User: The target is the cyclophilin-type domain of peptidyl-prolyl cis-trans isomerase 9 from Caenorhabditis elegans.

Target sequence: FLDISVDENLIGRIEIRLFVEDAPKTCENFRALCTGEVGMTPNNKARLHYKQNEFHRIVKKFMIQGGDITEGDGRGGFSIYGRYFDDEKFKLKHSRPYLLSMANKGPNSNSSQFFITTAAAPHCNGKHVVFGEVVKGQNVVDYIDNLAVDDKSKPLAKVLISNCGE

Starting minibinder, 72 residues: NEAIEELEALLEEMEEIEDFEEFERAFKEARSIARRIEALGEKDEEIFYAYLELMMALLNLLDEKERRDRAQ

This is the structural model for those sequences.
Amino acid sequence: FLDISVDENLIGRIEIRLFVEDAPKTCENFRALCTGEVGMTPNNKARLHYKQNEFHRIVKKFMIQGGDITEGDGRGGFSIYGRYFDDEKFKLKHSRPYLLSMANKGPNSNSSQFFITTAAAPHCNGKHVVFGEVVKGQNVVDYIDNLAVDDKSKPLAKVLISNCGE
Amino acid sequence: NEAIEELEALLEEMEEIEDFEEFERAFKEARSIARRIEALGEKDEEIFYAYLELMMALLNLLDEKERRDRAQ
């Protein structure tokens, strides 16, 4: 689960089902980053934990993106397996809102950044690994998607994962 | 569509811009073109998905350029 605060006001909880049969390695990375159980990155500069991380990019009618645990702004990220890990499987399509998928910077560059769709996103198929879905808290996702953003698609308000876990 | 072609051409140009201030000026122009494409996509699903692809490319390029700028 992810508990979401906007400008220090608790908005609600997003509850997620992970598709472990389809993408077990990708799901384990997300699960472990929710619990924080692995600890720190190898250089001890960042926690392998989504807690206090931000949703830093919102593109309306597409998705909300966060999970940059090292930089907080889209430039970084780190997985429990190392800086990057391979695209596990592209079987599932971005066919509807409220799916979880991995953000990346090209083939086999998954780290910790993820997005939640707010509409079908077929342009991501075959490029981003879908690994889960929102089962409760779709209203929280929609609330975030409707927040005001700047010209770089960064929300004007601070959208924080104030708590997370399994 | 002419706006889509215009943004695609500008994105190719922007990949080669090394000066971050010059890049930021080009980004503002690219964002303006993207707003026009978004407006056209309100009634045309194919244009809307083209807008999303171009916005994703633009934002990813911004991330890369900001990372390089901070590394200096």

What is the site like?

Model: Target V59, F62, P122 and H123 offer packing surfaces, while target R57, K61, D73, R75, D151 and K152 supply charges. The binder meets them mainly with its third helix, helped by its second. All structures and binding outcomes here are computed, not measured. Each candidate makes swaps in the reference, meaning the best binder so far, and is compared with it.

User: Binder F48 rests against target K61, and binder R70 forms a salt bridge with target D73, beside target R75. Gain, loss or no change from F48D+R70W?

Model: A predicted loss, with no reliable bound arrangement. Giving up both an aromatic contact and a salt bridge may be responsible, but their effects cannot be separated.

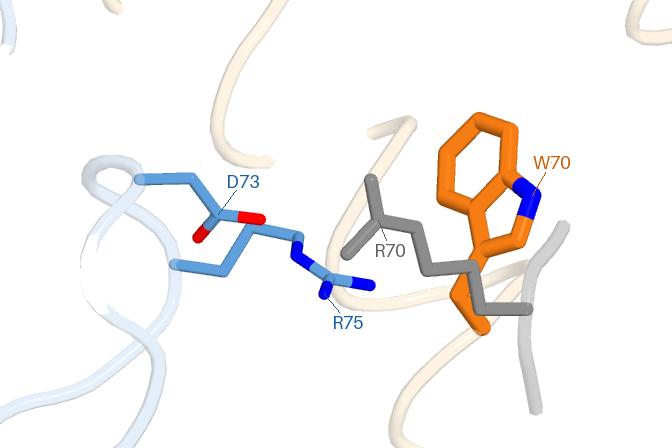
R70W near target D73 and R75, with the old side chain gray, the new one orange and target residues blue. These views use one predicted model apiece and draw its polar contacts as dashes; the text follows the consensus of the predictions, so the two can differ.

User: Besides those positions, binder R31 hydrogen-bonds to the backbone of target D151, and binder E53 touches target H123. Quick sanity check on R31H+F48Q+E53A+R70D: gain, loss or wash?

Model: A computed loss, so the starting design remains the reference. The binder's placement is too uncertain to describe new contacts. Changing residues all along the interface plausibly removes too much support.

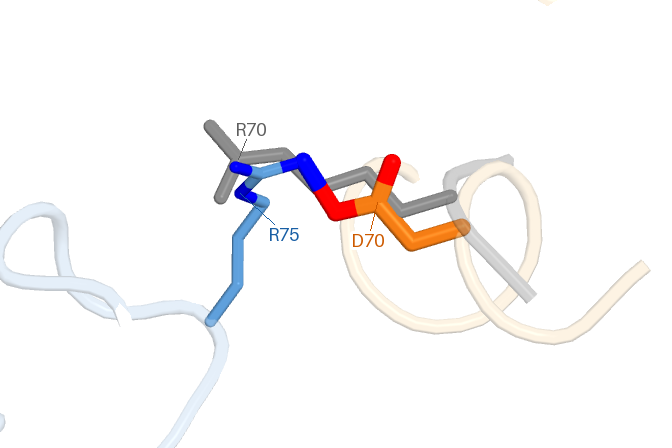
R70D near target R75, with the old binder overlaid on the new pose.

User: Binder E21 has no lasting target contact, F48 touches target K61, and binder L52 lies against target F62 and H123. Does E21A+F48H+L52Q leave affinity intact?

Model: Predicted affinity actually rises greatly, and this becomes the reference. Binder H48 keeps the contact with target K61 and hydrogen-bonds to its backbone. Binder Q52 fits against target F62, A121 and H123, hydrogen-bonding to that histidine and to the backbones of target K61 and A120. Binder Y49 also reaches target A120, and binder Y51 meets target V59, while binder A21 stays out of contact.

The likely lesson is that this patch has backbone polar groups that the leucine and phenylalanine side chains cannot satisfy. The swaps arrive together, so none earns sole credit.

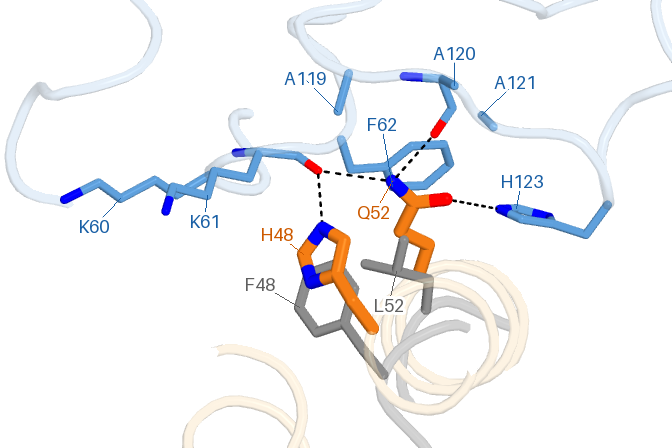
L52Q and F48H among target K61, F62, A120, A121 and H123.

User: Binder R67 sits near target K105, and binder R70 against target R75, all positively charged. True or false: R67S+R70A would outperform the reference.

Model: False, they are predicted to tie, and the reference stays. Both short side chains only graze target R75. Relief of repulsion may be offset elsewhere, as binder F27 loses contact with target D151 and binder Q52 its hydrogen bond to target H123.

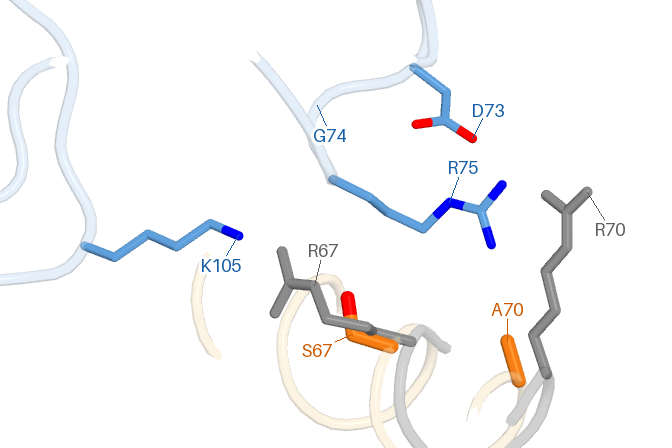
R70A and R67S near target D73, G74, R75 and K105.

User: Binder H48 bonds to the backbone of target K61, and binder L59 nestles among target R57, K152 and S153. Any binding benefit from H48D+L59H?

Model: None, it is a large predicted liability. Binder D48 makes no stable contact, and Q52 loses its contact with target A121 and bond to target H123. Binder H59 keeps leucine's neighbors and adds a hydrogen bond to target S153. Aspartate may be too short to replace histidine, even with a lysine nearby, and burying a polar ring at 59 may also cost something.

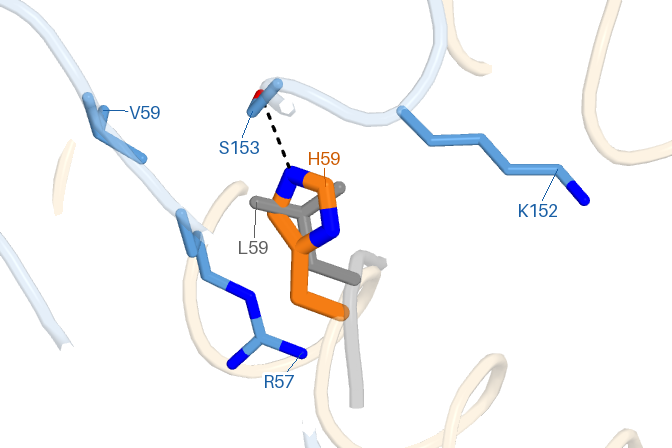
L59H among target R57, V59, K152 and S153.

User: Binder E6, D44 and A57 lack stable target contacts, whereas H48 has that backbone bond. Gain, loss or no change from E6R+D44N+H48F+A57M?

Model: A modelled loss. Binder F48 touches target K61 without the hydrogen bond, and binder Q52 again loses its contact with target A121 and bond to target H123. The other swapped residues remain off the interface, which makes H48F the likeliest cause, although it is not isolated.

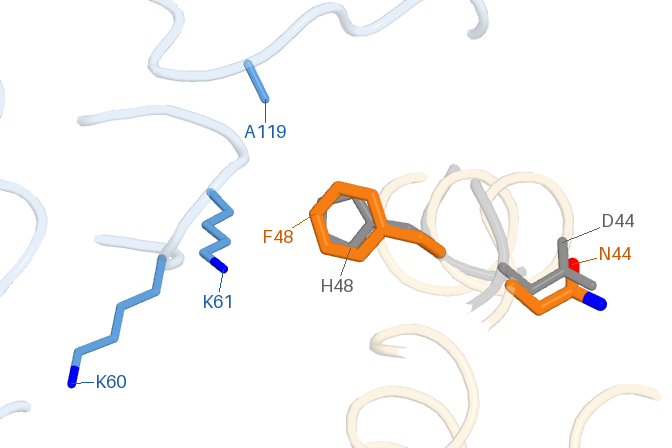
H48F and D44N with target K60, K61 and A119.

User: Binder H48 and Q52 bond to the target backbone, binder L59 contacts target R57, K152 and S153, and binder R70 touches target R75. Quick check on H48R+Q52A+L59D+R70A: gain, loss or wash?

Model: A large predicted loss, leaving no dependable model of the complex. Alanine cannot make glutamine's side-chain hydrogen bonds, and aspartate puts a charge where leucine packs. Either could contribute, as could the longer arginine at 48.

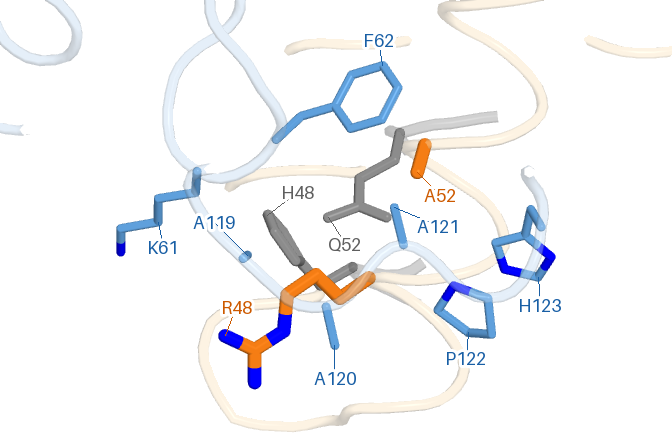
Q52A and H48R near target K61, F62, A120, A121 and H123.

User: Binder Y49 lies against target A120 and P122, and binder R70 still touches target R75. Does Y49I+R70A leave affinity intact?

Model: Computed affinity actually increases slightly, and both swaps enter the reference. Binder I49 keeps the contact with target P122, while binder A70 hardly reaches target R75. Isoleucine may suit the nonpolar proline ring, and removing arginine may ease repulsion. The earlier tie involving R70A includes another swap, so it cannot settle which matters.

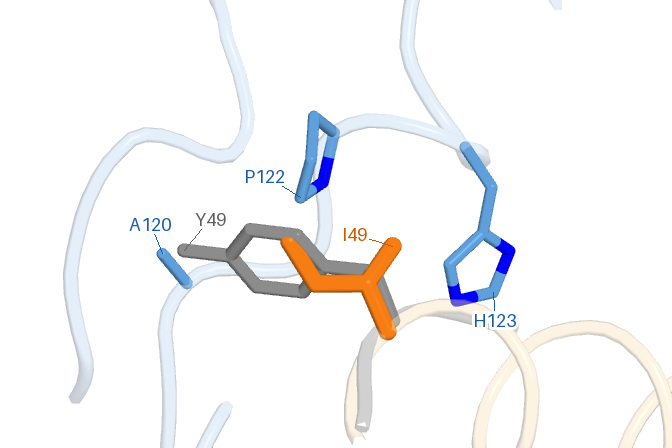
Y49I beside target A120, P122 and H123.

User: Binder I4 is off the interface, and E24 just brushes target K152. True or false: I4V+E24Q would bind better than the reference.

Model: False, the prediction is a tie, so neither swap is kept. Neither new residue holds a target contact. Binder N60 gains a hydrogen bond to target R57, while binder M56 slips off target H123. The faint contact at 24 appears dispensable.

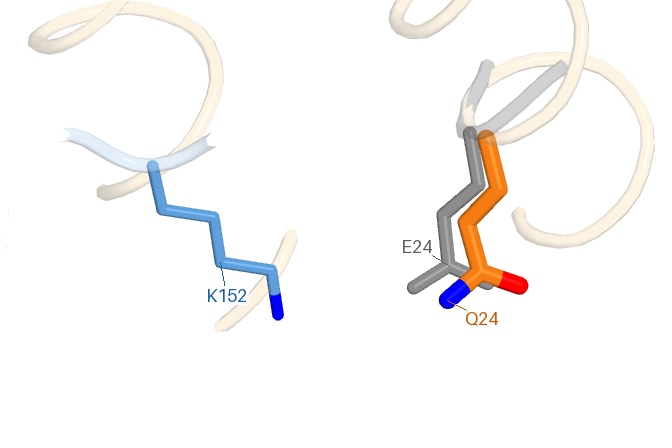
E24Q with target K152.

User: Binder E24 skims target K152, binder L40 has no regular target partner, and binder R67 touches target R75 near target K105. Any benefit from E24Q+L40E+R67S?

Model: No predicted benefit and no harm, so the reference holds. Binder Q24 and E40 are out of contact, and S67 only grazes target R75. Arginine's packing at 67 may roughly cancel the cost of its positive surroundings.

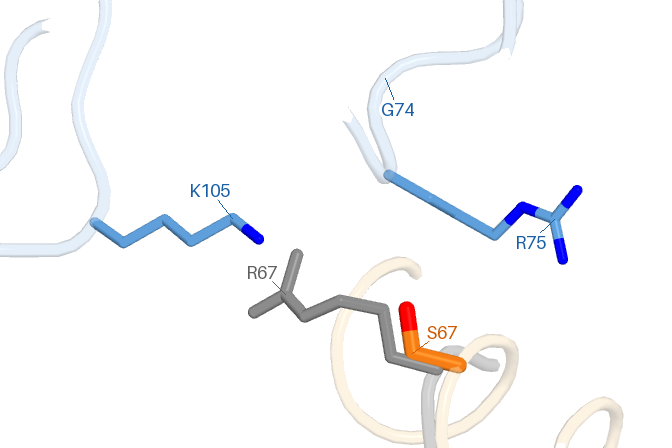
R67S near target G74, R75 and K105.

User: Binder R31 bonds to the backbone of target D151. Binder I49, L62 and R67 touch target P122, K152 and R75, respectively. Gain, loss or no change from R31Y+I49F+L62Y+R67G?

Model: A large computed loss, despite plausible new contacts. Binder Y31 hydrogen-bonds to target S153 and the target D150 backbone. Binder F49 covers target A120 and P122, binder Y62 stays on target K152, and binder G67 scarcely meets target R75.

However, binder R35 loses a salt bridge to target D151, binder Q52 its bond to target H123, and binder M56 its contact there. Bulkier rings may disturb the fit, and glycine may weaken the helix, but no single cause is established.

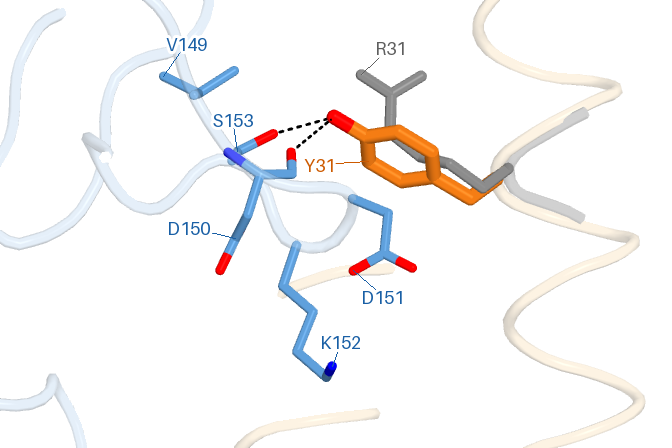
R31Y beside target D150, D151, K152 and S153.

User: Binder I4, R36 and R68 have no lasting target contacts, while R67 leans on target R75. Sanity check on I4V+R36A+R67A+R68A: gain, loss or wash?

Model: A predicted wash, and nothing carries forward. Binder A67 just brushes target R75, and the others remain uninvolved. Binder R31 trades its backbone bond for a salt bridge with target D151 as binder R35 loses its own, so one arginine may cover for the other.

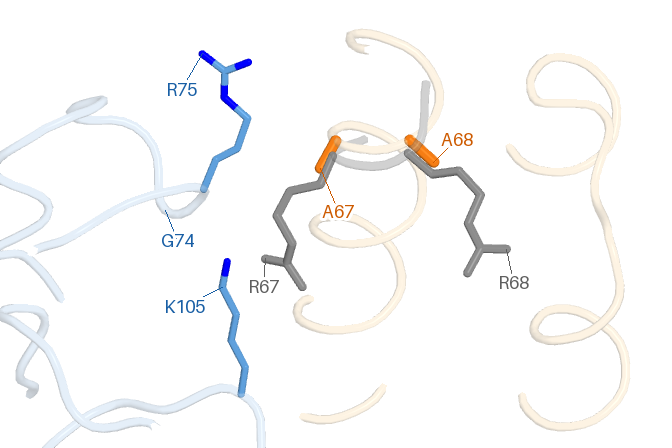
R67A and R68A with target G74, R75 and K105.

User: Binder I4, R36 and A57 all lack persistent target contacts. Does I4V+R36K+A57I leave affinity intact?

Model: Yes, predicted affinity is intact, and the reference is unchanged. The replacements also stay clear of the target, which probably explains the tolerance despite small contact shifts elsewhere.

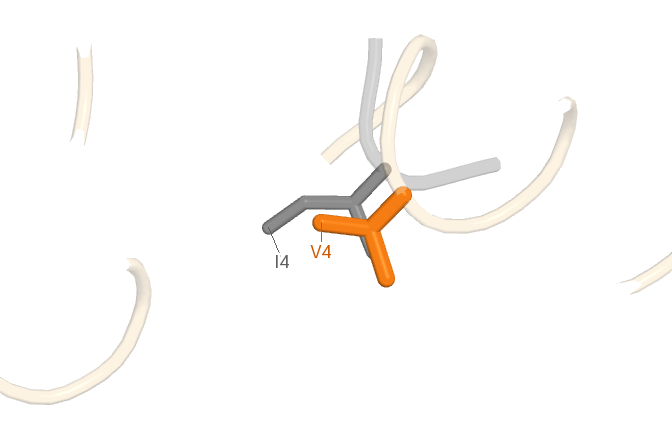
I4V, with no target residue close enough to draw.

User: Binder E8, K43, E45 and D69 also make no stable target contact. True or false: E8R+K43T+E45Q+D69H would outperform the reference.

Model: True, it is predicted to do slightly better and becomes the reference. None of the new residues engages the target, and binder M56 loses contact with target H123, so the contacts do not explain the gain.

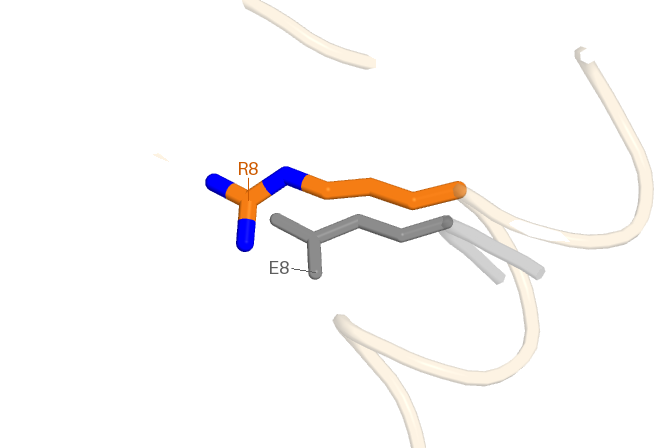
E8R, with no target residue near enough to show.

User: Binder Y51 touches target V59, binder Q52 hydrogen-bonds to target K61, A120 and H123, and binder N60 now bonds to target R57. Any benefit from Y51M+Q52A+N60Y?

Model: None, it is a severe predicted liability, with no trustworthy bound position. Both candidates containing Q52A fare very poorly, which fits an anchoring role for glutamine. Losing the ring at 51 or crowding position 60 could also contribute.

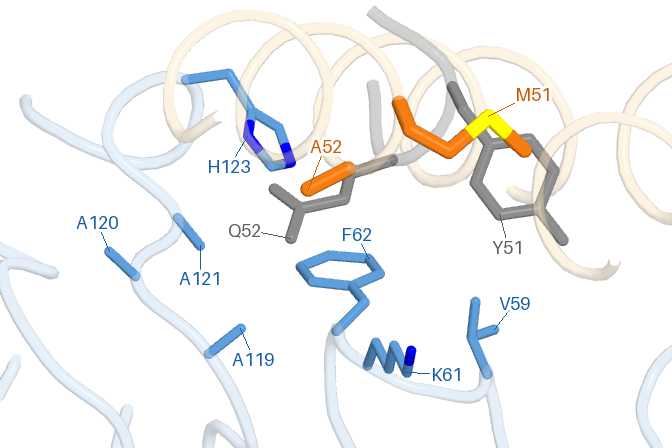
Q52A and Y51M among target V59, K61, F62, A120 and H123.

User: Binder F27 rests on target D151 and K152, and binder E53 on target H123. Binder R35 and D63 form salt bridges with target D151 and R57, respectively. Gain, loss or no change from F27Q+R35L+E53N+D63K?

Model: A large modelled loss, and the binder cannot be placed with confidence. The swaps remove the charges needed for both salt bridges, and lysine at 63 may repel target R57. Lost aromatic packing could add to the damage.

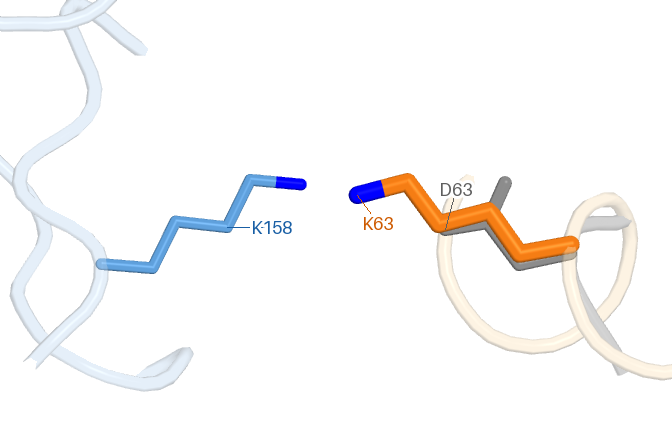
D63K with target K158, with the old binder superimposed on the new pose.

User: Which design comes out best overall?

Model: The one carrying E8R+E21A+K43T+E45Q+F48H+Y49I+L52Q+D69H+R70A. It is predicted to bind far better than the start, with moderate confidence in its interface.

Final sequence: NEAIEELRALLEEMEEIEDFAEFERAFKEARSIARRIEALGETDQEIHIAYQELMMALLNLLDEKERRHAAQ

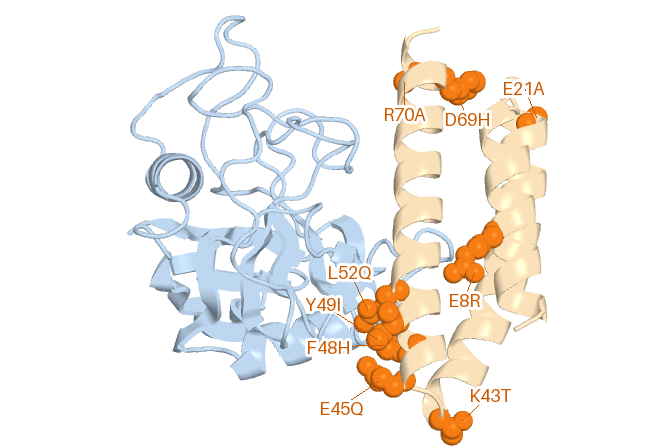
The final complex, with the target pale blue, the binder pale orange and side chains that differ from the start as orange spheres.

User: What does this target want from a binder?

Model: The predictions favor side chains that both pack and hydrogen-bond at binder positions 48 and 52: histidine reaching the target K61 backbone, and glutamine linking target K61, A120 and H123. Around them, they favor nonpolar packing, with binder I49 on target P122, binder Y51 on target V59, binder M56 on target F62 and C124, and binder L59 against target R57, K152 and S153.

The favored design also complements the target's charges. Binder N60 and D63 meet target R57, binder E66 pairs with target K152, and binder R31 and R35 engage target D151, while binder F27 and L62 pack along that same target loop. Binder positions 67 and 70 tolerate small side chains such as alanine.

The predictions disfavor combinations that put aspartate or phenylalanine at 48, shorten 52 to alanine, make 59 polar, reverse the charge at 63, or add rings at 31, 49 and 62 alongside a helix glycine. Because the swaps come in groups, each single-position preference remains an inference.